Designing a minibinder against the ribonuclease P protein component

The target is the bacterial ribonuclease P protein component, and its sequence is: MSPAAGKPPVPGSRHTLPKSERIRRRSEFSALFESGRRIHTGSLTVILGRNPSGTRRLGLVVGRRVAKTAVRRNRMKRLLREFFRLNKHRLPASQDILIVARKDFSSMKCQDLCGELEKALAGRMKA
The binder is a 93-residue minibinder, and the design it starts from is: SSRSEEELKSYKFEVELAILILEDMKDEISDEEMAEFFKRVLEKQKEKLKEKGVTFSSEEKEMIISEISEPLKEAFNESRAKRLIEILKEFLN

Computed backbone of the complex, before any changes:
């Protein structure tokens, strides 16, 4: 068996969240959409719900109709994961967050997207 | 009236949002699961309209069908899009 060559993965990599922090099953997206609280912004919709696990979990919907190329969709997902990673401690425990992109924000500056999300989540995050 | 126009816009917005979610998970769910999810979305919208006392005119129903059919055809193959459009038509009748 070849040794696992090279560097260990960087902890907290922007492209990966632990499985415990991801909404992974299709039934969970459906249930959250059915009963979750909507907050609409110019670029996206945030859907909020509770979960029984005691963790904060993120689900992302970034479709081909919204952004034509995989490069753009991956950048949009990366921006949203980074926001979650940096801000999850400010959210209530046991919070599920599903973020549905409605427009291509792949060219948006990180601070502008973060501001849009901060405004959407005003009153639902600790300072 | 303006009340009906607001509810028409809201209806279309929620159905389009559901289509975005369905498109994201289309390779992970069966045709039956997809249809069931879409029916539940439409049932919820029907309940909201009933609570608000809103009924769409035939013209408004035709507009919804026309405007929702485009994203369905873009998001799904012909067979799935046809099925979802038929479900939409049934719920609007």
């Amino acid at each position: 068996m070849s040794p696992a060559a090279g560097k260990p993965p960087v902890p907290g990599s922007r492209h990966t969240l632990p499985k415990s922090e991801r909404i992974r099953r299709r039934s969970e997206f459906s249930a959250l959409f059915e009963s979750g609280r909507r907050i609409h912004t110019g670029s996206l919709t945030v859907i909020l719900g509770r979960n029984p696990s005691g963790t904060r979990r993120l689900g992302l919907v970034v479709g081909r109709r919204v952004a034509k190329t995989a490069v753009r969709r991956n950048r949009m997902k990366r921006l949203l994961r980074e926001f979650f990673r940096l801000n999850k401690h400010r959210l209530p425990a046991s919070q599920d967050i599903l973020i549905v992109a409605r427009k291509d924000f792949s060219s948006m500056k990180c601070q502008d997207l973060c501001g849009e999300l901060e405004k959407a989540l005003a009153g639902r995050m600790k300072a | 009236s303006s009340r009906s126009e607001e509810e028409l816009k809201s209806y279309k917005f929620e159905v389009e949002l559901a289509i975005l979610i369905l498109e994201d998970m289309k390779d992970e769910i069966s045709d039956e699961e997809m249809a069931e999810f879409f029916k539940r979305v439409l049932e919820k919208q029907k309940e909201k309209l009933k609570e608000k006392g809103v009924t769409f005119s035939s013209e408004e129903k035709e507009m919804i069908i026309s405007e929702i059919s485009e994203p369905l055809k873009e998001a799904f193959n012909e067979s799935r899009a046809k099925r979802l459009i038929e479900i939409l038509k049934e719920f609007l009748n």

The structures and binding effects described here are computed, not measured, so however plausible they look, they are only predictions.

1. Does a set of four mutations, glutamate in place of Ile21, glutamate in place of Met25, arginine in place of Glu28 and valine in place of Ala75, leave predicted binding unchanged? No, predicted binding goes down, and by a large margin, so the starting design remains the incumbent. In that design, Ile21 and Met25 sit on the binder's first helix, Ile21 against the target's Phe33 and Val100 and Met25 against its Arg26. Glu28, in the loop that follows, hydrogen-bonds to Arg26 through its backbone, and Ala75 on the third helix only grazes Arg65. The model can't place the mutant reliably, so there are no new contacts to compare. A charged glutamate probably suits the greasy surroundings of Ile21 poorly, but four changes made together can't be told apart.

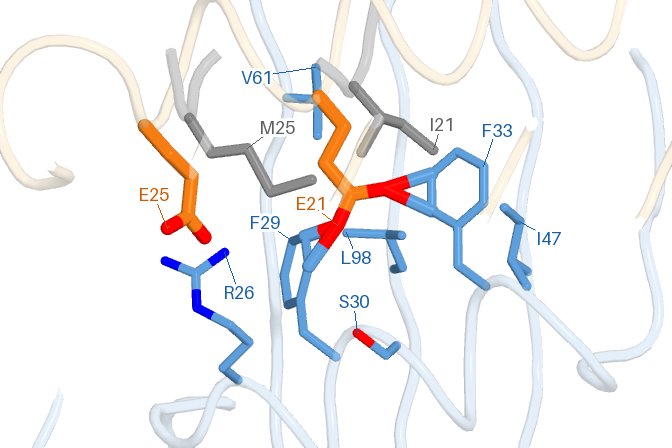
Glutamate in place of Ile21 and Met25, with target residues including Arg26, Phe33 and Val100 (old side chains gray, new ones orange, target residues blue). Throughout, dashed lines are the polar contacts of just the one model drawn; only those that persist from model to model count as bonds in the text.

2. How is predicted binding affected by isoleucine in place of Phe13? It isn't, really, and the incumbent stays. Phe13 lies near the start of the first helix, against the target's His40 and Arg102. Isoleucine keeps only a slight touch on His40, and elsewhere Ile21 loses its contact with Val100. The contacts alone would suggest a cost, and they don't explain why none is predicted.

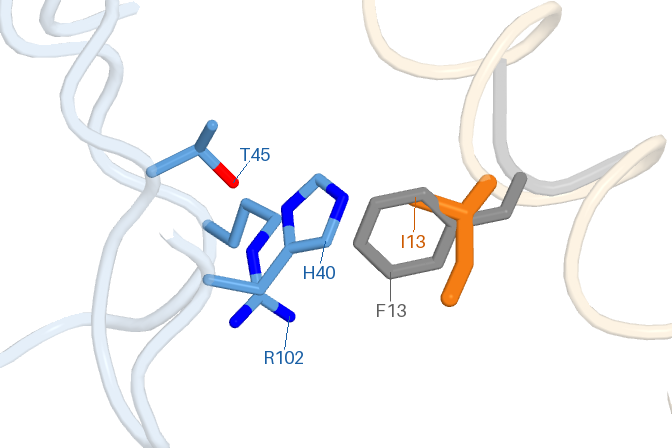
Isoleucine in place of Phe13, with the target's His40, Thr45 and Arg102.

3. Do valine in place of Leu17, leucine in place of Ile21, glutamine in place of Asp24 and alanine in place of Pro71, made together, make the predicted association less stable? Yes, it becomes less stable, and the incumbent is kept. Leu17 touches the target's Phe33, Thr45, Val100 and Arg102; valine holds on to only Phe33 and Val100. Leucine at 21 gives up Val100 but keeps Phe33 and reaches Phe29 and Val61. Asp24 rests on Val61, whereas glutamine finds no steady partner, and position 71 grazes Arg65 either way. Around them, Phe13 gains Thr45, Phe37 gains Glu34, and Leu20 swaps Val100 for Val61. With gains and losses this mixed, the contacts don't single out a culprit.

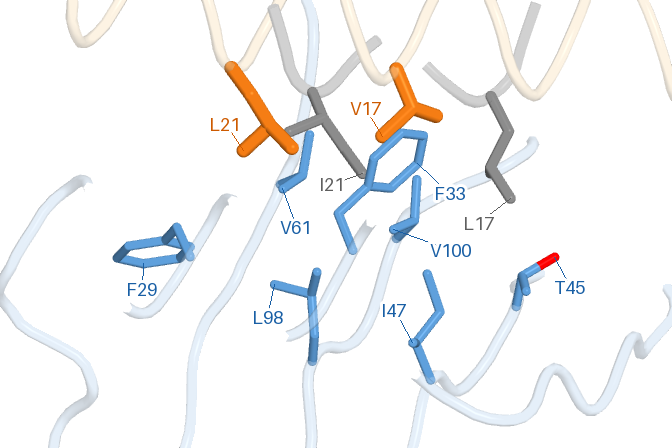
Valine in place of Leu17 and leucine in place of Ile21, with target residues including Phe29, Phe33, Thr45 and Val100.

4. I'm tempted to drop phenylalanine in place of Ile21 from the panel. Would that mean missing a better binder? Yes, keep it: it is predicted to bind better, and it becomes the new incumbent. Where isoleucine touches Phe33 and Val100, phenylalanine leaves Val100 but meets Phe29, Ser30, Phe33, Val61 and Leu98. The side chain of Glu23 also gains a hydrogen bond to the backbone of Arg65, and Phe37 gains Glu34, while Val41 loses Phe33. This mutation stands alone, so the predicted gain belongs to it, probably because a larger aromatic side chain covers more of this mostly nonpolar patch.

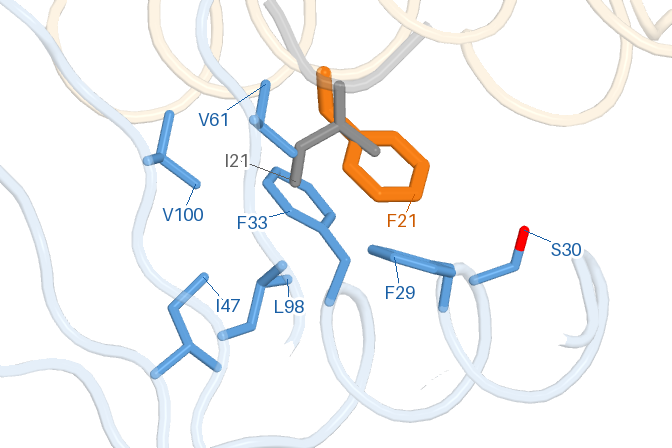
Phenylalanine in place of Ile21, with target residues including Phe29, Ser30, Phe33, Val61 and Leu98.

5. How does leucine in place of Phe37 alter the way the binder is predicted to recognise the target? Recognition is unchanged, and the incumbent stays. Phe37, on the second helix, touches the target's Ser30, Phe33 and Glu34; leucine keeps only Ser30. The hydrogen bond from Glu23 to the backbone of Arg65 disappears as well. Leucine is smaller but still nonpolar, which may be all this position needs.

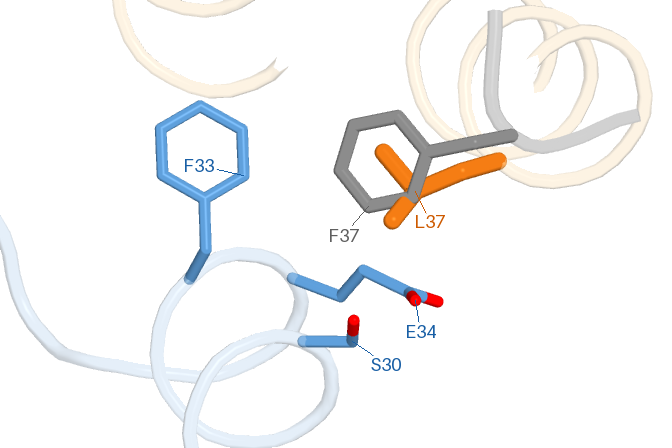
Leucine in place of Phe37, with the target's Ser30, Phe33 and Glu34.

6. Classify the effect of phenylalanine in place of Met25 on predicted binding as increased, decreased or unchanged. Unchanged, so the incumbent holds. Met25 lies against the target's Arg26; phenylalanine does the same and adds Phe29. Against that, Glu23 loses its hydrogen bond to the backbone of Arg65. The new contact and the lost one may roughly offset each other.

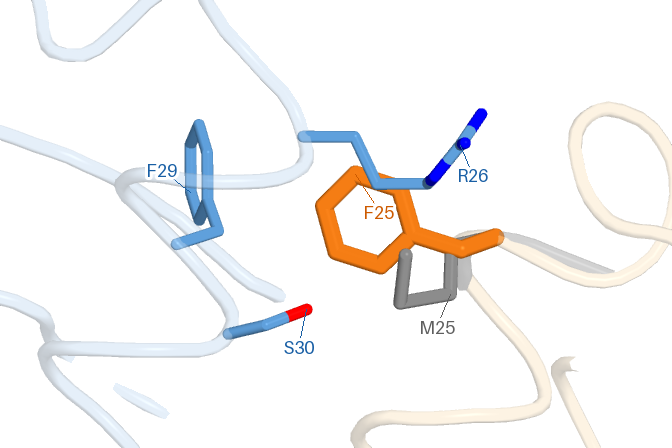
Phenylalanine in place of Met25, with the target's Arg26, Phe29 and Ser30.

7. Does isoleucine in place of Phe13, now tried beside Phe21, leave predicted binding unchanged? Yes, unchanged, as it was in the starting design, and the incumbent stays. Isoleucine keeps the target's His40 but loses Arg102, which Leu20 also lets go. Glu23 loses its hydrogen bond to the backbone of Arg65, while Glu14 comes up against Arg38. Twice now the aromatic ring at 13 looks dispensable, perhaps because another nonpolar side chain can still meet His40.

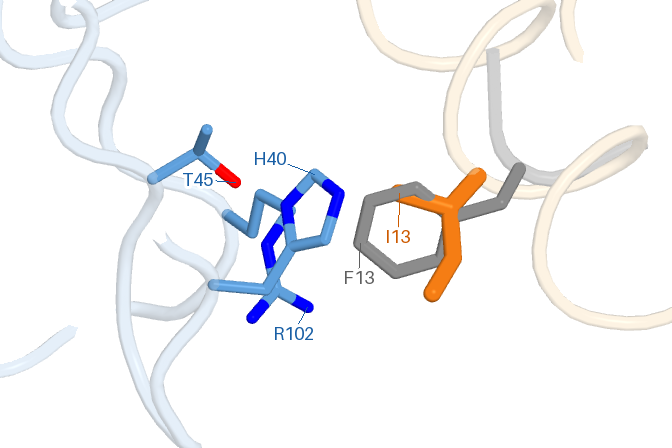
Isoleucine in place of Phe13 in the design carrying Phe21, with the target's His40, Thr45 and Arg102.

8. How is predicted binding affected by methionine in place of Ala18, alanine in place of Glu23, glutamine in place of Pro71 and tyrosine in place of Glu74, all at once? Hardly at all, and the incumbent stays. Position 18 touches the target's Phe33 with either side chain, and position 71 grazes Arg65 with either. The real changes are at Arg65: Glu23 gives up its hydrogen bond to the backbone there, leaving alanine with only a light touch, and Glu74 gives up a salt bridge, which tyrosine replaces with an uncharged contact. Some of these effects may cancel, but the set can't show which.

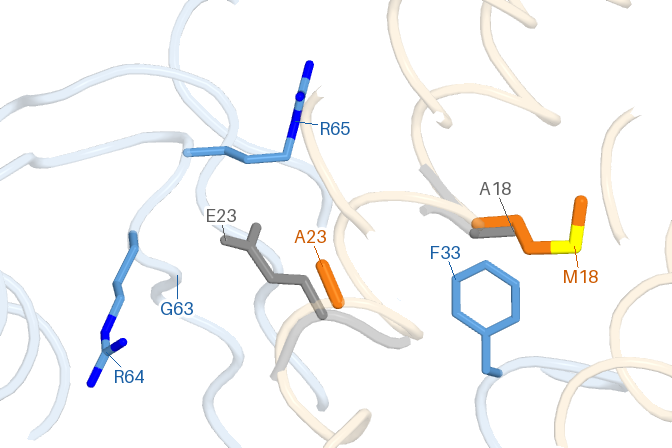
Alanine in place of Glu23 and methionine in place of Ala18, with the target's Phe33, Gly63, Arg64 and Arg65.

9. Does alanine in place of Leu17 make the predicted association less stable? No, its stability is about the same, and the incumbent stays. Leu17 reaches the target's Phe33, Thr45, Val100 and Arg102; alanine keeps Phe33 and Thr45. Nearby, Glu14 now touches Arg38 and hydrogen-bonds to His40. Further off, Glu23 loses its hydrogen bond to the backbone of Arg65, Glu33 its salt bridge with Arg26, and Phe37 its contact with Ser30. The new polar contacts of Glu14 may help make up for the lost nonpolar ones.

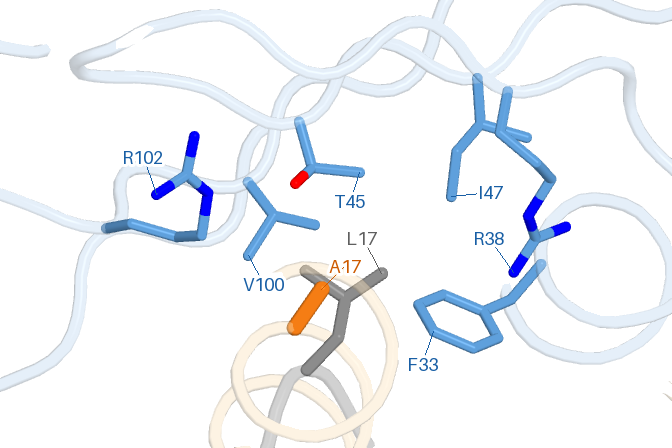
Alanine in place of Leu17, with target residues including Phe33, Arg38, Thr45, Val100 and Arg102.

10. I'm tempted to drop a combination from the panel: alanine in place of Leu17, histidine in place of Asp24, glycine in place of Glu36 and leucine in place of Phe37. Would that mean missing a better binder? Yes, keep it: it is predicted to bind better, and it becomes the new incumbent. Alanine at 17 keeps only the target's Thr45, histidine stays on Val61 as Asp24 did, position 36 has no steady contact before or after, and leucine at 37 keeps Ser30 and Phe33 but not Glu34. Glu14 again gains Arg38 and His40, and Glu23 again loses its hydrogen bond to the backbone of Arg65. Alanine at 17 and leucine at 37 each changed nothing alone, so the gain may come from histidine, glycine or the combination; the contacts don't settle it.

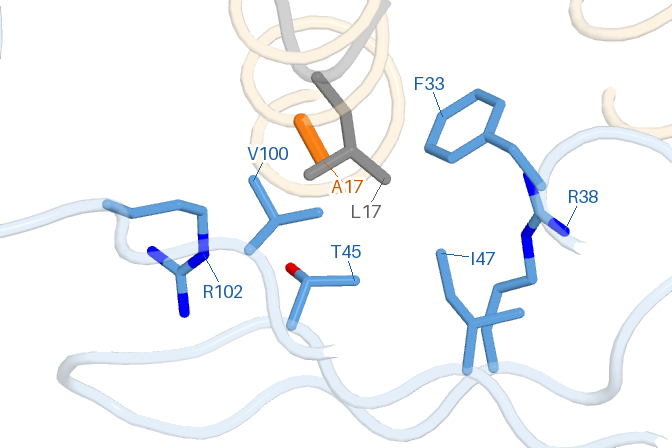
Alanine in place of Leu17, from the set of four mutations, with target residues including Arg38, Thr45, Val100 and Arg102.

11. How does phenylalanine in place of Met25, retried in the new incumbent, alter predicted recognition of the target? Recognition is unchanged, and the incumbent stays. Phenylalanine again keeps Arg26 and adds Phe29. Ala17 gains Phe33 and Leu37 gains Glu34, but Glu28 loses Arg26 and Arg40 loses a contact with Glu34. The gains and losses look roughly balanced.

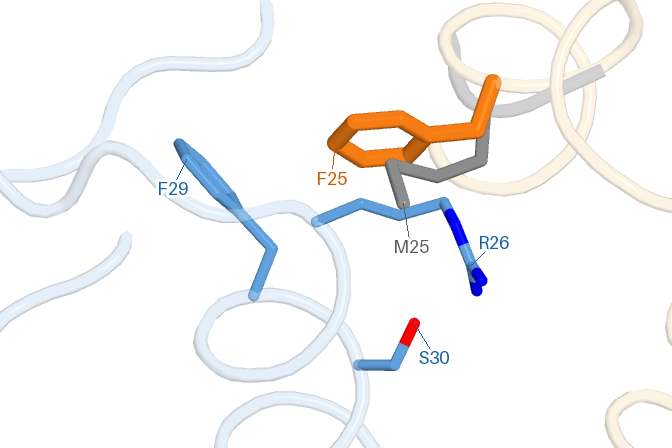
Phenylalanine in place of Met25 in the later design, with the target's Arg26, Phe29 and Ser30.

12. Classify the effect of methionine in place of Ile29 on predicted binding as increased, decreased or unchanged. Unchanged, and the incumbent stays. Ile29, in the loop after the first helix, rests on the target's Arg26, while methionine has no steady contact. That contact probably contributes little, since a nonpolar side chain gains only modestly from a charged neighbour.

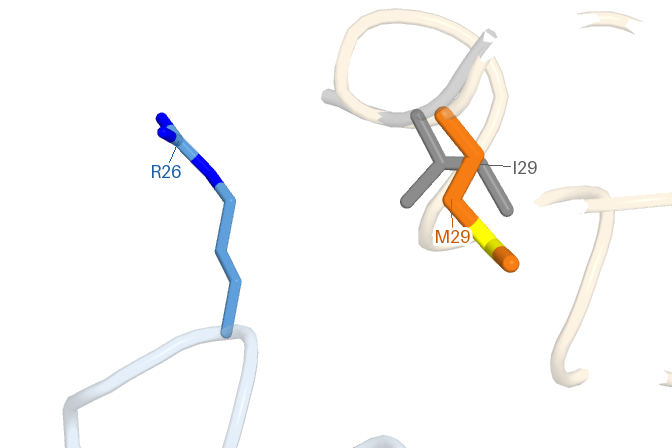
Methionine in place of Ile29, with the target's Arg26.

13. Does glutamine in place of Met25 leave predicted binding unchanged? Yes, unchanged, so the incumbent stays. Glutamine still lies against the target's Arg26, just as methionine does. Leu37 gains Glu34 as Arg40 loses a contact with it. Position 25 seems to accept an uncharged polar side chain as readily as a nonpolar one, perhaps because its main neighbour is itself polar.

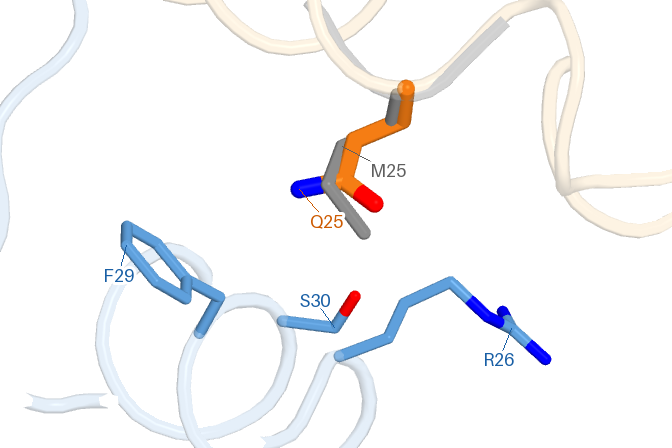
Glutamine in place of Met25, with the target's Arg26, Phe29 and Ser30.

14. How is predicted binding affected by lysine in place of Phe76? It isn't, really, and the incumbent stays. Phe76, in a loop, has no steady contact with the target. Lysine comes close to Arg64, another positive charge, which should be mildly unfavourable. Leu72 gains Arg65 and Glu74 gains a salt bridge with Lys68, which may compensate.

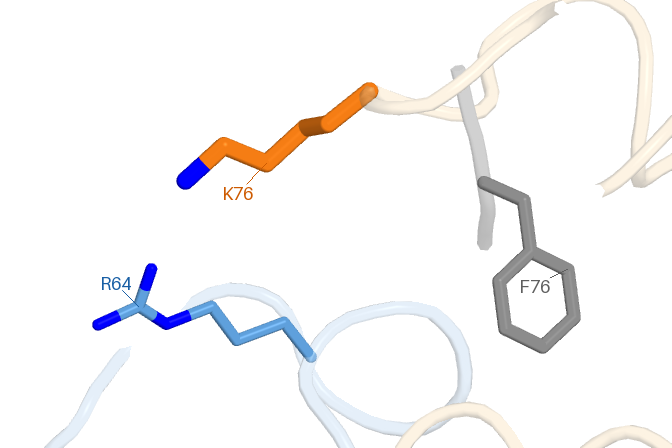
Lysine in place of Phe76, with the old binder laid onto the new pose and the target's Arg64 shown.

15. Does glutamine in place of Glu28 make the predicted association less stable? No, its stability is about the same, and the incumbent stays. Both side chains touch the target's Arg26, and with glutamine the residue's backbone also hydrogen-bonds to it. That bond may make up for the lost negative charge.

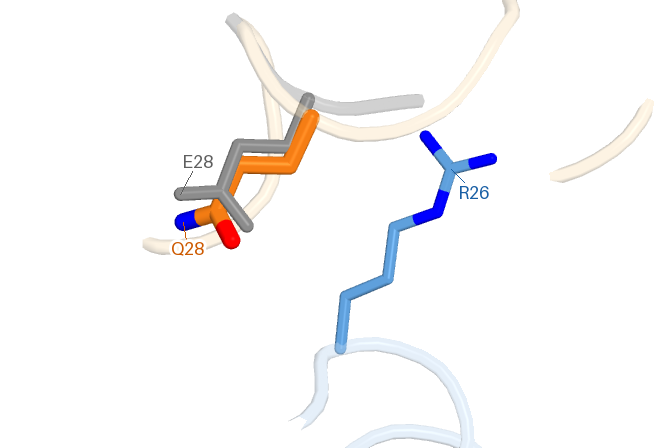
Glutamine in place of Glu28, with the target's Arg26.

16. I'm tempted to drop methionine in place of Phe13 from the panel. Would that mean missing a better binder? No, drop it: it is predicted to bind about the same. Methionine touches the target's His40 and Arg102, exactly as phenylalanine does, so one nonpolar side chain seems to stand in for the other.

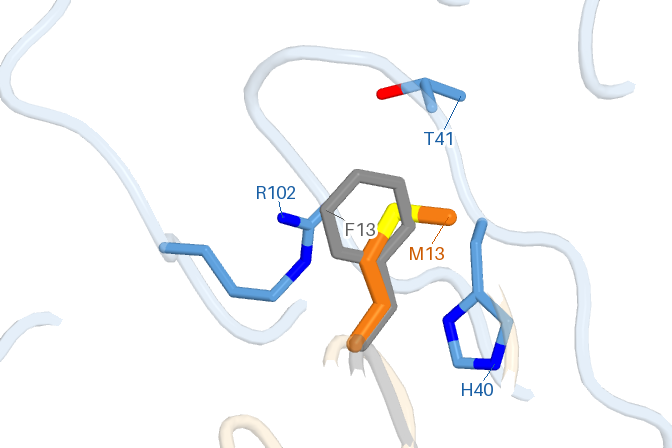
Methionine in place of Phe13, with the target's His40, Thr41 and Arg102.

The best design overall is therefore the incumbent from round 10, predicted to bind better than the starting design. It carries Ala17, Phe21, His24, Gly36 and Leu37, and its sequence is: SSRSEEELKSYKFEVEAAILFLEHMKDEISDEEMAGLFKRVLEKQKEKLKEKGVTFSSEEKEMIISEISEPLKEAFNESRAKRLIEILKEFLN

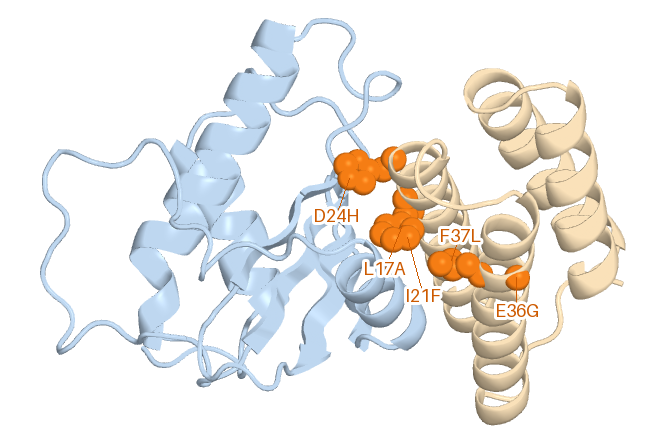
The whole final complex, target pale blue and binder pale orange, with the side chains that differ from the start as orange spheres.

What does this target want from a binder? The predictions favor a nonpolar face on the first two helices, set against the target's Phe29, Phe33, Val61, Leu98 and Val100. Position 21 is the clearest case: phenylalanine alone improves on isoleucine, while sets containing leucine or glutamate there do worse, though their other mutations share the blame. Position 37 needs only something nonpolar, and leucine serves as well as phenylalanine. Position 17 tolerates alanine; the set with valine there does worse, but that can't be pinned on valine.

Around this face the target offers charges to pair with. In the final model, Glu14 pairs with Arg38, Glu23 with Arg65, Glu33 with Arg26 and Arg40 with Glu34. These pairings make chemical sense, but no mutation tests any of them alone, and a set that removes Glu23 comes out level. Positions 13, 25, 28 and 29 are forgiving: each accepts at least one uncharged substitute with no predicted change.

What to avoid is a charge buried among the nonpolar residues around position 21, and, more tentatively, extra positive charge beside Arg26, since arginine at 28 appears only in the set that fares far worse. Histidine at 24 and glycine at 36 belong to the best design, but their separate worth remains untested.